A binder for this site on SirA, a sporulation inhibitor of replication from Alkalibacillus, must cover aromatic and aliphatic side chains on a largely helical surface while accommodating the charged and polar groups among them. Burying the former is generally favorable, but burying the latter without a partner is costly. All structures and binding effects described here are computed, and none is an experimental finding.

Target sequence: MYQYSLYFFKPTYAIHFYYKVDVLYRFLDQYRKGKYTDDTTQRQVSFVLEYVILNDVYEHLTSQKFSHKLDVKAENNELIIKSDSLDMKAVRNGYAIDVYANSLIDADQLFFQYIKEFHPYVFVVNFDSRECGWILPLAKKANYHI

Starting antibody Fv: VH: EVKLEESGGGLVQPGGSMKLSCAASGFLYGLYVIDWVRQSPEKGLEWVAEIINLGSASAIHYAESVKGRFTVSRDDSKSSVYLQMNSLRAEDTGIYYCSGHVYEYWGQGTLVTVSA VL: QVVLTQSPGIMSASPGEKVTITCSASSSSFPLYWFQQKPGTSPKLWIYSISKLASGVPARFRGSGSGTSYSLTISRMEAEDAATYYCQQQYGNTYTFGGGTKLEIK

A model of the two together, with the target as the first chain:
Amino acid sequence: MYQYSLYFFKPTYAIHFYYKVDVLYRFLDQYRKGKYTDDTTQRQVSFVLEYVILNDVYEHLTSQKFSHKLDVKAENNELIIKSDSLDMKAVRNGYAIDVYANSLIDADQLFFQYIKEFHPYVFVVNFDSRECGWILPLAKKANYHI
Amino acid sequence: EVKLEESGGGLVQPGGSMKLSCAASGFLYGLYVIDWVRQSPEKGLEWVAEIINLGSASAIHYAESVKGRFTVSRDDSKSSVYLQMNSLRAEDTGIYYCSGHVYEYWGQGTLVTVSA
Amino acid sequence: QVVLTQSPGIMSASPGEKVTITCSASSSSFPLYWFQQKPGTSPKLWIYSISKLASGVPARFRGSGSGTSYSLTISRMEAEDAATYYCQQQYGNTYTFGGGTKLEIK
Repeated sequence: MYQYSLYFFKPTYAIHFYYKVDVLYRFLDQYRKGKYTDDTTQRQVSFVLEYVILNDVYEHLTSQKFSHKLDVKAENNELIIKSDSLDMKAVRNGYAIDVYANSLIDADQLFFQYIKEFHPYVFVVNFDSRECGWILPLAKKANYHI
Repeated sequence: EVKLEESGGGLVQPGGSMKLSCAASGFLYGLYVIDWVRQSPEKGLEWVAEIINLGSASAIHYAESVKGRFTVSRDDSKSSVYLQMNSLRAEDTGIYYCSGHVYEYWGQGTLVTVSA
Repeated sequence: QVVLTQSPGIMSASPGEKVTITCSASSSSFPLYWFQQKPGTSPKLWIYSISKLASGVPARFRGSGSGTSYSLTISRMEAEDAATYYCQQQYGNTYTFGGGTKLEIK
């Protein structure tokens, strides 16, 4: 069972830091560890990150465009997403959406492929393995991730 | 409004030291990218160093040609970034610019001349 | 080691003429920037992320390319476009500039 945390960046700050992946990782690691407790650092977080409502993600995943591909249930603060023998869970945690899946491939097939049409600046982190990257490239012709 | 102003350039002998300042205003506290870029007739534009700050996360990177000789630092109380240049060589001669937010903003430049 | 080769080194164009400046990289796939510089002034970011125009850049400018081959195009040369243009590529945590192309008005 793997956990992936998705963070949604405001366009201005996404553009400024897009290729500074190591700095983005350390910023988010400090945030998730509760290091940003004073007013100044809380404002920095809110200037950089978008607060995503889980119901908006649910409506996106159940739209006419995708509804025949996924079985999605919304229960309180959780999305349960299934396709055949694959399943995963998405939960909001502050500015993050935490995804729990059996593999990266499952998370990609059941969630990431659909989220890239929801928001252009989504940064994915696996804190256990210290792997991270953007779902979409900044430019149509730029395809490299860290 | 973001504004950048370099200072501290001048004439220095080879092997000497010099400290350049970049006064930076209009950046949101703790959220900046600042680059040092130099220019000479022989080499054109050359990237020198970068300091990145995102909240408490930071990084500093150097061009290979200056690594070990140049050091970037900051003083938040003065809203300033510094370039300490040691063991200067003739090839370090040029106009030194500071640039912000991945080259969206530039200062006017300060001239450094390394000559015997 | 990344090397950016700009071509031509110097060129002239008449008003209204289409201009193309090229930048050839020895390595591929990192963001490419273009800068405009006029004598006695600081460089200005002109095109970022290969093809996106910086704020205030006229729509007659266009950036394109992929892999190791990139270009800056001016659809119709104007007198104010006379300047030196530099390409720059980010490579990991470092940056490399091209040698520059001086564009003159006839």

The prefixes H: and L: mark the binder's heavy and light chains, each numbered sequentially, and unprefixed residues belong to the target. Each candidate is made from and compared with the incumbent, the best design so far.

The first candidate changes H:leucine 54 to methionine and H:alanine 59 to lysine, both in CDR-H2. H:Leu54 packs against Phe17, Val23 and Phe27, while H:Ala59 grazes Val23 and Arg26. Predicted affinity is much lower, and the starting design stays. No reliable pose emerges. A lysine near Arg26 could be repelled, but neither edit is tested alone.

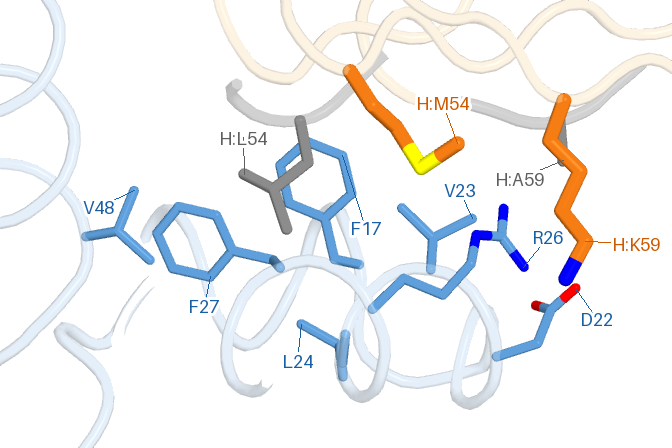
H:leucine 54 to methionine and H:alanine 59 to lysine, overlaid on the incumbent's pose near Phe17, Val23, Arg26 and Phe27, with old side chains gray, new ones orange and target residues blue. Dashes in these pictures mark polar contacts in a single prediction; only those that persist from model to model count as bonds in the text.

The next candidate combines H:asparagine 53 to methionine, at a position without stable contact, with H:leucine 54 to phenylalanine in the same hydrophobic patch. By the model, it is far less likely to bind and is discarded. Its placement is uncertain, so crowding by the rigid ring is only a conjecture.

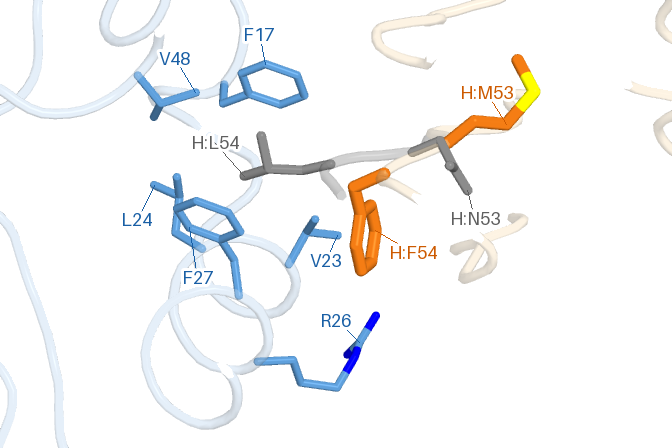
H:leucine 54 to phenylalanine and H:asparagine 53 to methionine, overlaid on the incumbent's pose near Phe17, Val23 and Phe27.

H:leucine 28 to threonine, H:isoleucine 52 to tyrosine and H:leucine 54 to valine come together. Besides the patch at H:54, the old residues touch Phe47 (H:Leu28, in CDR-H1) and Phe17, Lys20 and Val23 (H:Ile52). Predicted affinity is lower, and the incumbent stands. The model settles on no pose, possibly because so much aliphatic packing changes at once.

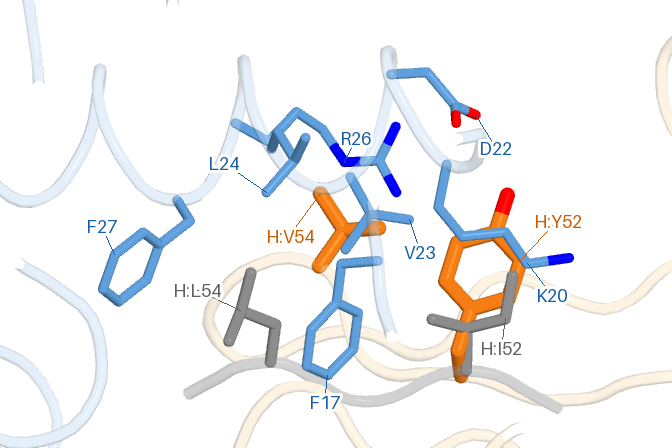
H:leucine 54 to valine and H:isoleucine 52 to tyrosine, overlaid on the incumbent's pose near Phe17, Lys20, Val23 and Phe27.

Another candidate pairs H:tyrosine 29 to glutamate with L:serine 29 to glutamine in CDR-L1. H:Tyr29 hydrogen-bonds to Gln44 through its backbone, and L:Ser29 only brushes Tyr144. Predicted affinity is higher, making this the incumbent. H:Glu29 keeps the backbone bond and packs on Thr40, L:Gln29 lies loosely by Tyr19, Leu138 and Ala139, and L:Phe30 now meets Tyr19. The added packing may explain the gain, though neither edit can be singled out.

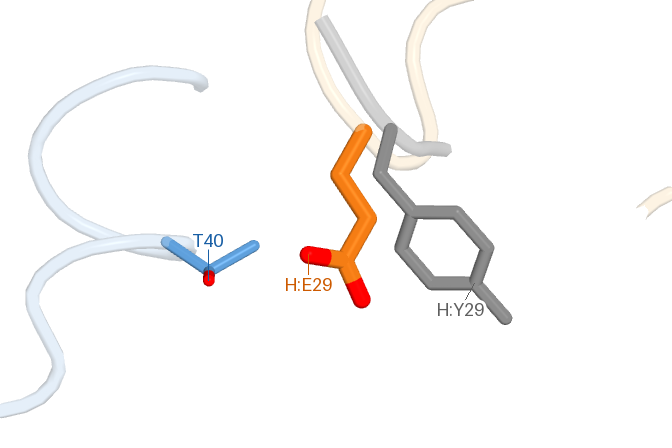
H:tyrosine 29 to glutamate beside Thr40, with the old binder overlaid on the new pose.

H:serine 56 to proline is tested with L:tyrosine 95 to isoleucine in CDR-L3. The serine hydrogen-bonds to Gln30, and the tyrosine bonds to His16 and Lys20 while packing on His16. The model rates this candidate less likely to bind, and both edits are dropped. H:Pro56 rests against Gln30 and Tyr36, while L:Ile95 scarcely reaches His16. Neither side chain can hydrogen-bond, which probably leaves polar target groups poorly satisfied.

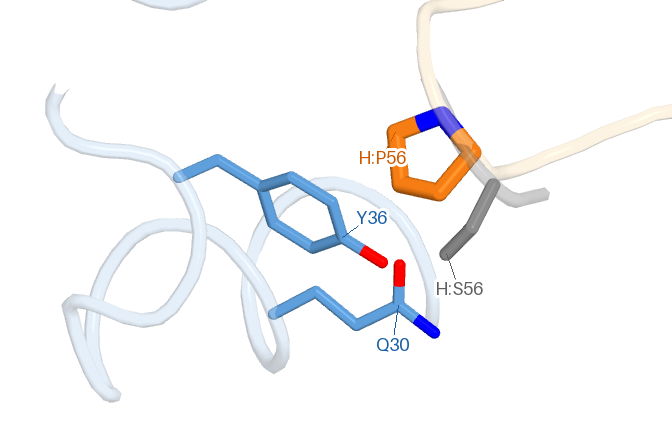
H:serine 56 to proline beside Gln30 and Tyr36.

The following candidate carries H:tyrosine 32 to isoleucine, L:phenylalanine 30 to tyrosine and L:serine 49 to histidine. H:Tyr32 has no lasting contact, L:Phe30 packs on Tyr19, and L:Ser49, in CDR-L2, grazes Ile15. Predicted affinity is much higher, and all three edits are carried forward. H:Ile32 packs against Tyr13, Gln44 and Phe47, and L:Tyr30 stays on Tyr19. L:His49 covers Ile15, Leu138 and Ala142 and hydrogen-bonds to the Leu138 backbone. Nearby contacts shift, with H:Glu29 taking over Phe47 from H:Leu28 and the H:Gly55 backbone bonding to Gln44. Filling two underused positions plausibly drives the gain, but the edits' shares are unresolved.

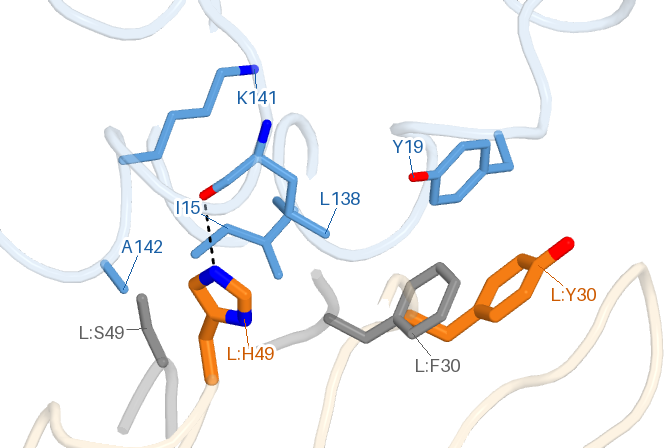
L:serine 49 to histidine and L:phenylalanine 30 to tyrosine among Ile15, Tyr19, Leu138 and Ala142.

Next come H:glutamate 50 to serine, H:leucine 54 to arginine and L:tyrosine 30 to threonine. H:Glu50 forms a salt bridge with Lys20 and a hydrogen bond with His16, H:Leu54 now lies on Phe27 and Val48, and L:Tyr30 lies on Tyr19. Binding is far less likely by the model, so the incumbent remains. No dependable pose is found. Removing the partner of Lys20 and putting a charge into a hydrophobic patch are both plausible costs.

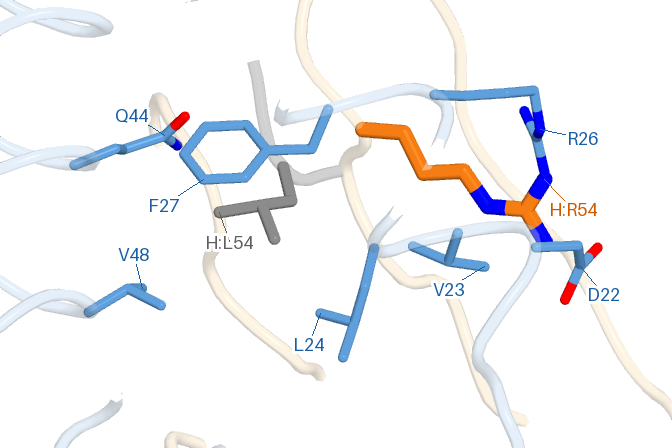
H:leucine 54 to arginine, overlaid on the incumbent's pose near Val23, Phe27 and Val48.

A further candidate makes the edits H:leucine 28 to methionine, H:histidine 101 to threonine and L:tyrosine 33 to alanine. H:Leu28 touches Thr40, and L:Tyr33 touches Ile15. H:His101, in CDR-H3, packs on Tyr13 and Phe47 and hydrogen-bonds to Tyr13. Predicted affinity is sharply lower, and nothing is kept. H:Met28 and L:Ala33 hold no stable contact, and H:Thr101 just skims Tyr13. Replacing two rings with short side chains probably leaves hydrophobic surface uncovered.

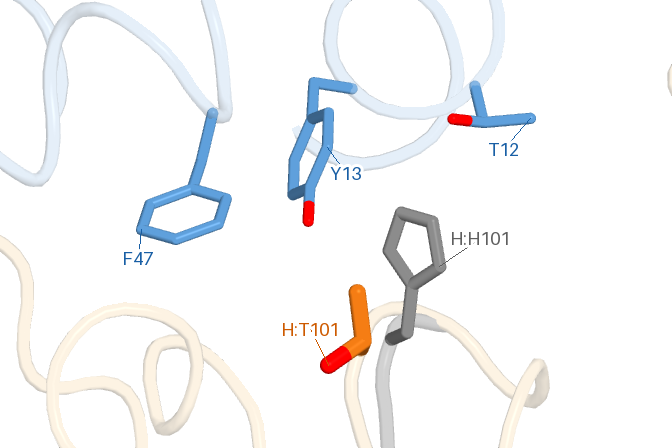
H:histidine 101 to threonine beside Thr12, Tyr13 and Phe47.

H:glutamate 50 to tyrosine alters the partner of His16 and Lys20, while L:isoleucine 50 to leucine alters a residue in light contact with Ala142. The pair is much less likely to bind, by the model, and is set aside. The pose is again unresolved. Like serine, tyrosine cannot form the salt bridge, which suggests that the charge at H:50 matters, although both replacements come with other edits.

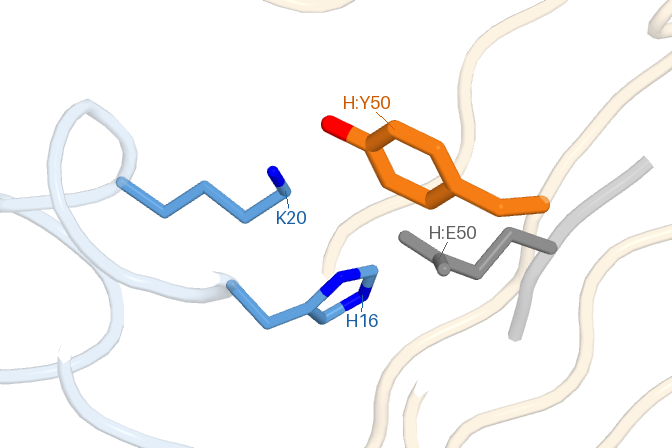
H:glutamate 50 to tyrosine beside His16 and Lys20.

The single edit H:serine 58 to lysine affects a residue whose backbone hydrogen-bonds to Arg26. Predicted affinity is higher, and this candidate becomes the incumbent. H:Lys58 makes the same bond and adds no contact, so the contacts do not explain the improvement.

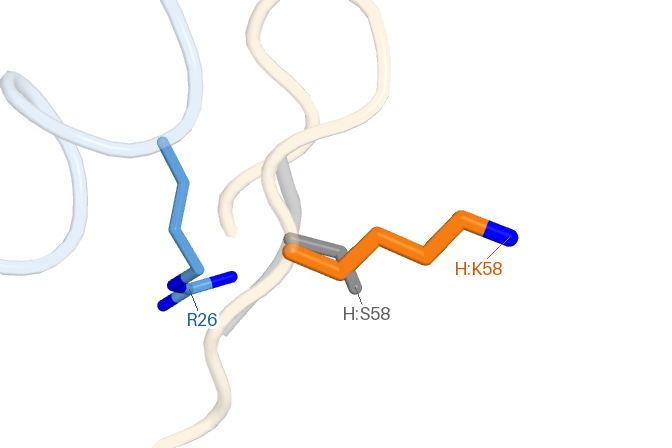
H:serine 58 to lysine beside Arg26.

H:alanine 59 to leucine and L:serine 28 to alanine replace residues that lightly touch Val23 and the Leu138–Ala139 pair, respectively. This candidate has a much lower predicted affinity and is not retained. H:Leu59 packs on Val23, while L:Ala28 has no stable contact. The salt bridge from H:Glu50 to Lys20 disappears, as do the bonds from H:Ser56 to Tyr36, although that serine bonds to Gln30 instead. Added bulk may displace CDR-H2 from its polar partners.

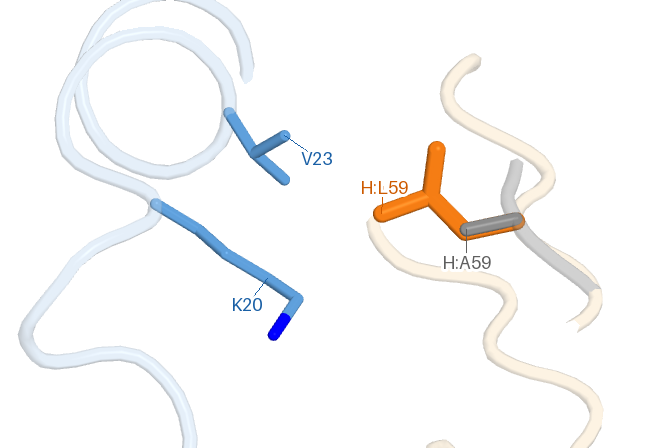
H:alanine 59 to leucine near Lys20 and Val23, with the old binder overlaid on the new pose.

Within CDR-H2, one candidate combines H:asparagine 53 to tyrosine, H:alanine 57 to leucine and H:alanine 59 to tryptophan. H:Asn53 grazes Gln44, H:Ala57 sits against Val23, Arg26 and Phe27, and H:Ala59 skims Val23. The model finds binding far less likely, leaving the incumbent in place. H:Tyr53 gains a backbone bond to Gln44 and H:Trp59 packs on Val23 and Arg26, but H:Leu57 retains only Arg26. The bonds from H:Ser56 to Tyr36 and H:Lys58 to Arg26 are lost, suggesting that larger residues prop the loop away from the helix.

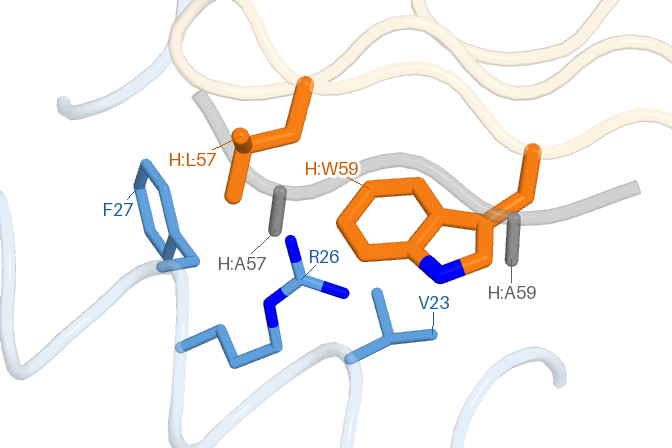
H:alanine 57 to leucine and H:alanine 59 to tryptophan against Val23, Arg26 and Phe27.

H:glycine 30 to arginine, H:alanine 57 to threonine and H:valine 102 to isoleucine each enlarge a residue. The glycine brushes Thr40, the alanine packs on Val23, Arg26 and Phe27, and the valine packs on Thr12, Tyr13 and His16. Predicted affinity is far lower, and the edits are discarded. H:Arg30 reaches Phe47 as H:His101 loses it, and H:Ile102 gives up Thr12. H:Thr57 hydrogen-bonds to Arg26 but leaves Phe27, and the H:Lys58 backbone bond vanishes. Leucine at H:57 accompanies these last two losses as well, so space there appears tight.

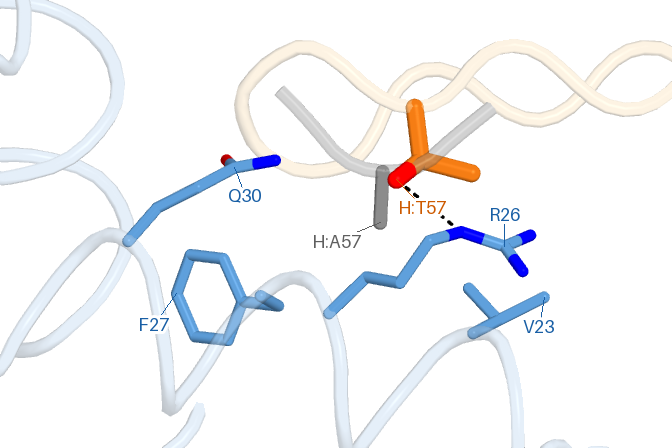
H:alanine 57 to threonine among Val23, Arg26, Phe27 and Gln30.

H:leucine 54 to tyrosine is tested alone, replacing the residue on Phe27 and Val48. The result is a much lower predicted affinity, so leucine stays. H:Tyr54 touches Phe17, Val23, Leu24, Phe27 and Val48, while H:Ala57 loses Val23. The wider contact does not account for the loss, though the ring may fit poorly or bury an unpaired hydroxyl. Since candidates with smaller, flexible, aromatic and charged replacements all fare worse, the patch seems to suit leucine's shape and nonpolar character.

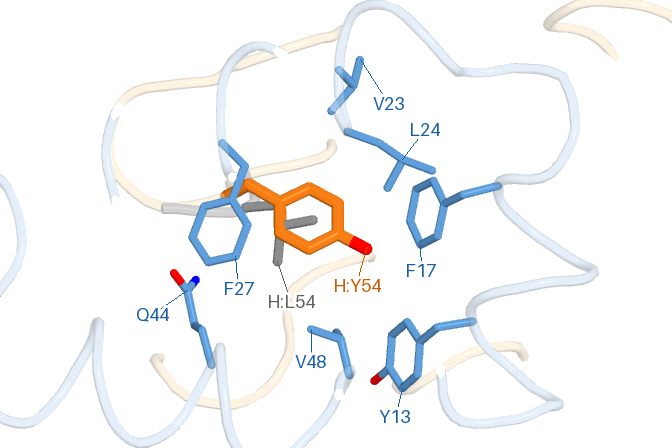
H:leucine 54 to tyrosine among Phe17, Val23, Leu24, Phe27 and Val48.

L:tyrosine 30 to aspartate removes a ring that packs on Tyr19. Predicted affinity is essentially unchanged, and the incumbent is kept. L:Asp30 hydrogen-bonds to Tyr19 through its backbone and packs on Leu138, which may offset the lost aromatic contact.

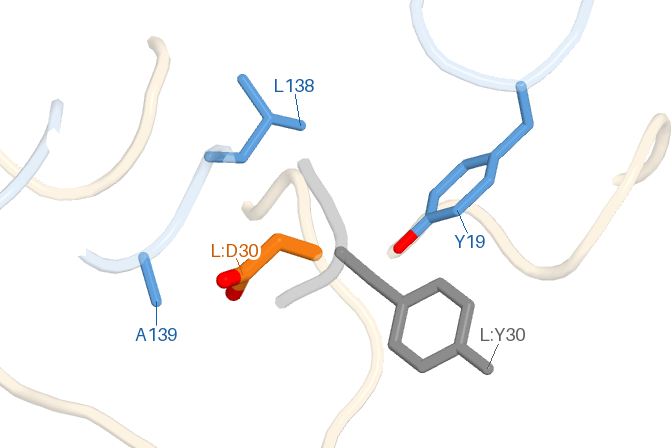
L:tyrosine 30 to aspartate near Tyr19, Leu138 and Ala139.

The best design overall is the candidate that introduced H:Lys58, and it also carries H:Glu29, H:Ile32, L:Gln29, L:Tyr30 and L:His49. Its predicted affinity is much higher than that of the starting design, and its interface is modelled with confidence.

Final sequence: VH: EVKLEESGGGLVQPGGSMKLSCAASGFLEGLIVIDWVRQSPEKGLEWVAEIINLGSAKAIHYAESVKGRFTVSRDDSKSSVYLQMNSLRAEDTGIYYCSGHVYEYWGQGTLVTVSA VL: QVVLTQSPGIMSASPGEKVTITCSASSSQYPLYWFQQKPGTSPKLWIYHISKLASGVPARFRGSGSGTSYSLTISRMEAEDAATYYCQQQYGNTYTFGGGTKLEIK

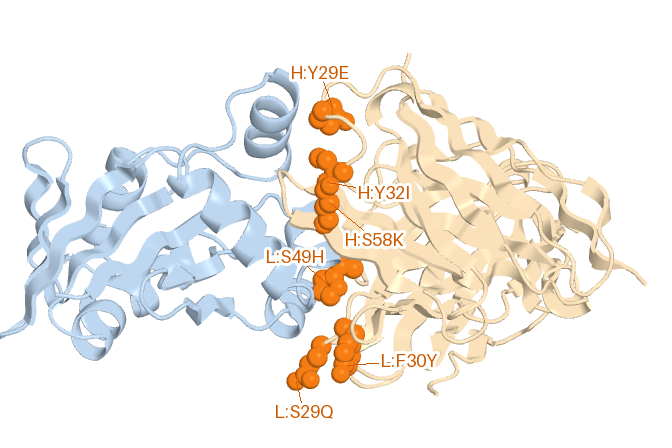
The whole final complex, with the target pale blue, the binder pale orange and side chains that differ from the start shown as orange spheres.

On this target, the predictions favor closely fitted hydrophobic packing bordered by satisfied polar groups. Leucine at H:54 covers Phe27 and Val48, isoleucine at H:52 meets Phe17, and isoleucine at H:32, histidine at H:101 and valine at H:102 cover the surface around Tyr13 and Phe47. Histidine at L:49 and tyrosine at L:33 engage Ile15, with the histidine also reaching Leu138 and Ala142. His16 and Lys20 appear to need an acid at H:50 and a hydrogen-bonding ring at L:95, while serine at H:56 pairs with Tyr36. Lysine is favored over serine at H:58 for no evident reason, and L:30 accepts either tyrosine or aspartate.

The predictions argue against enlarging the alanines at H:57 and H:59, replacing H:Leu54, neutralizing H:Glu50 and trimming the contacting rings at H:101, L:33 and L:95. Apart from tyrosine at H:54, these cautions rest on combined edits. Throughout, extra contact is a poor guide to predicted affinity when it comes at the expense of the existing fit.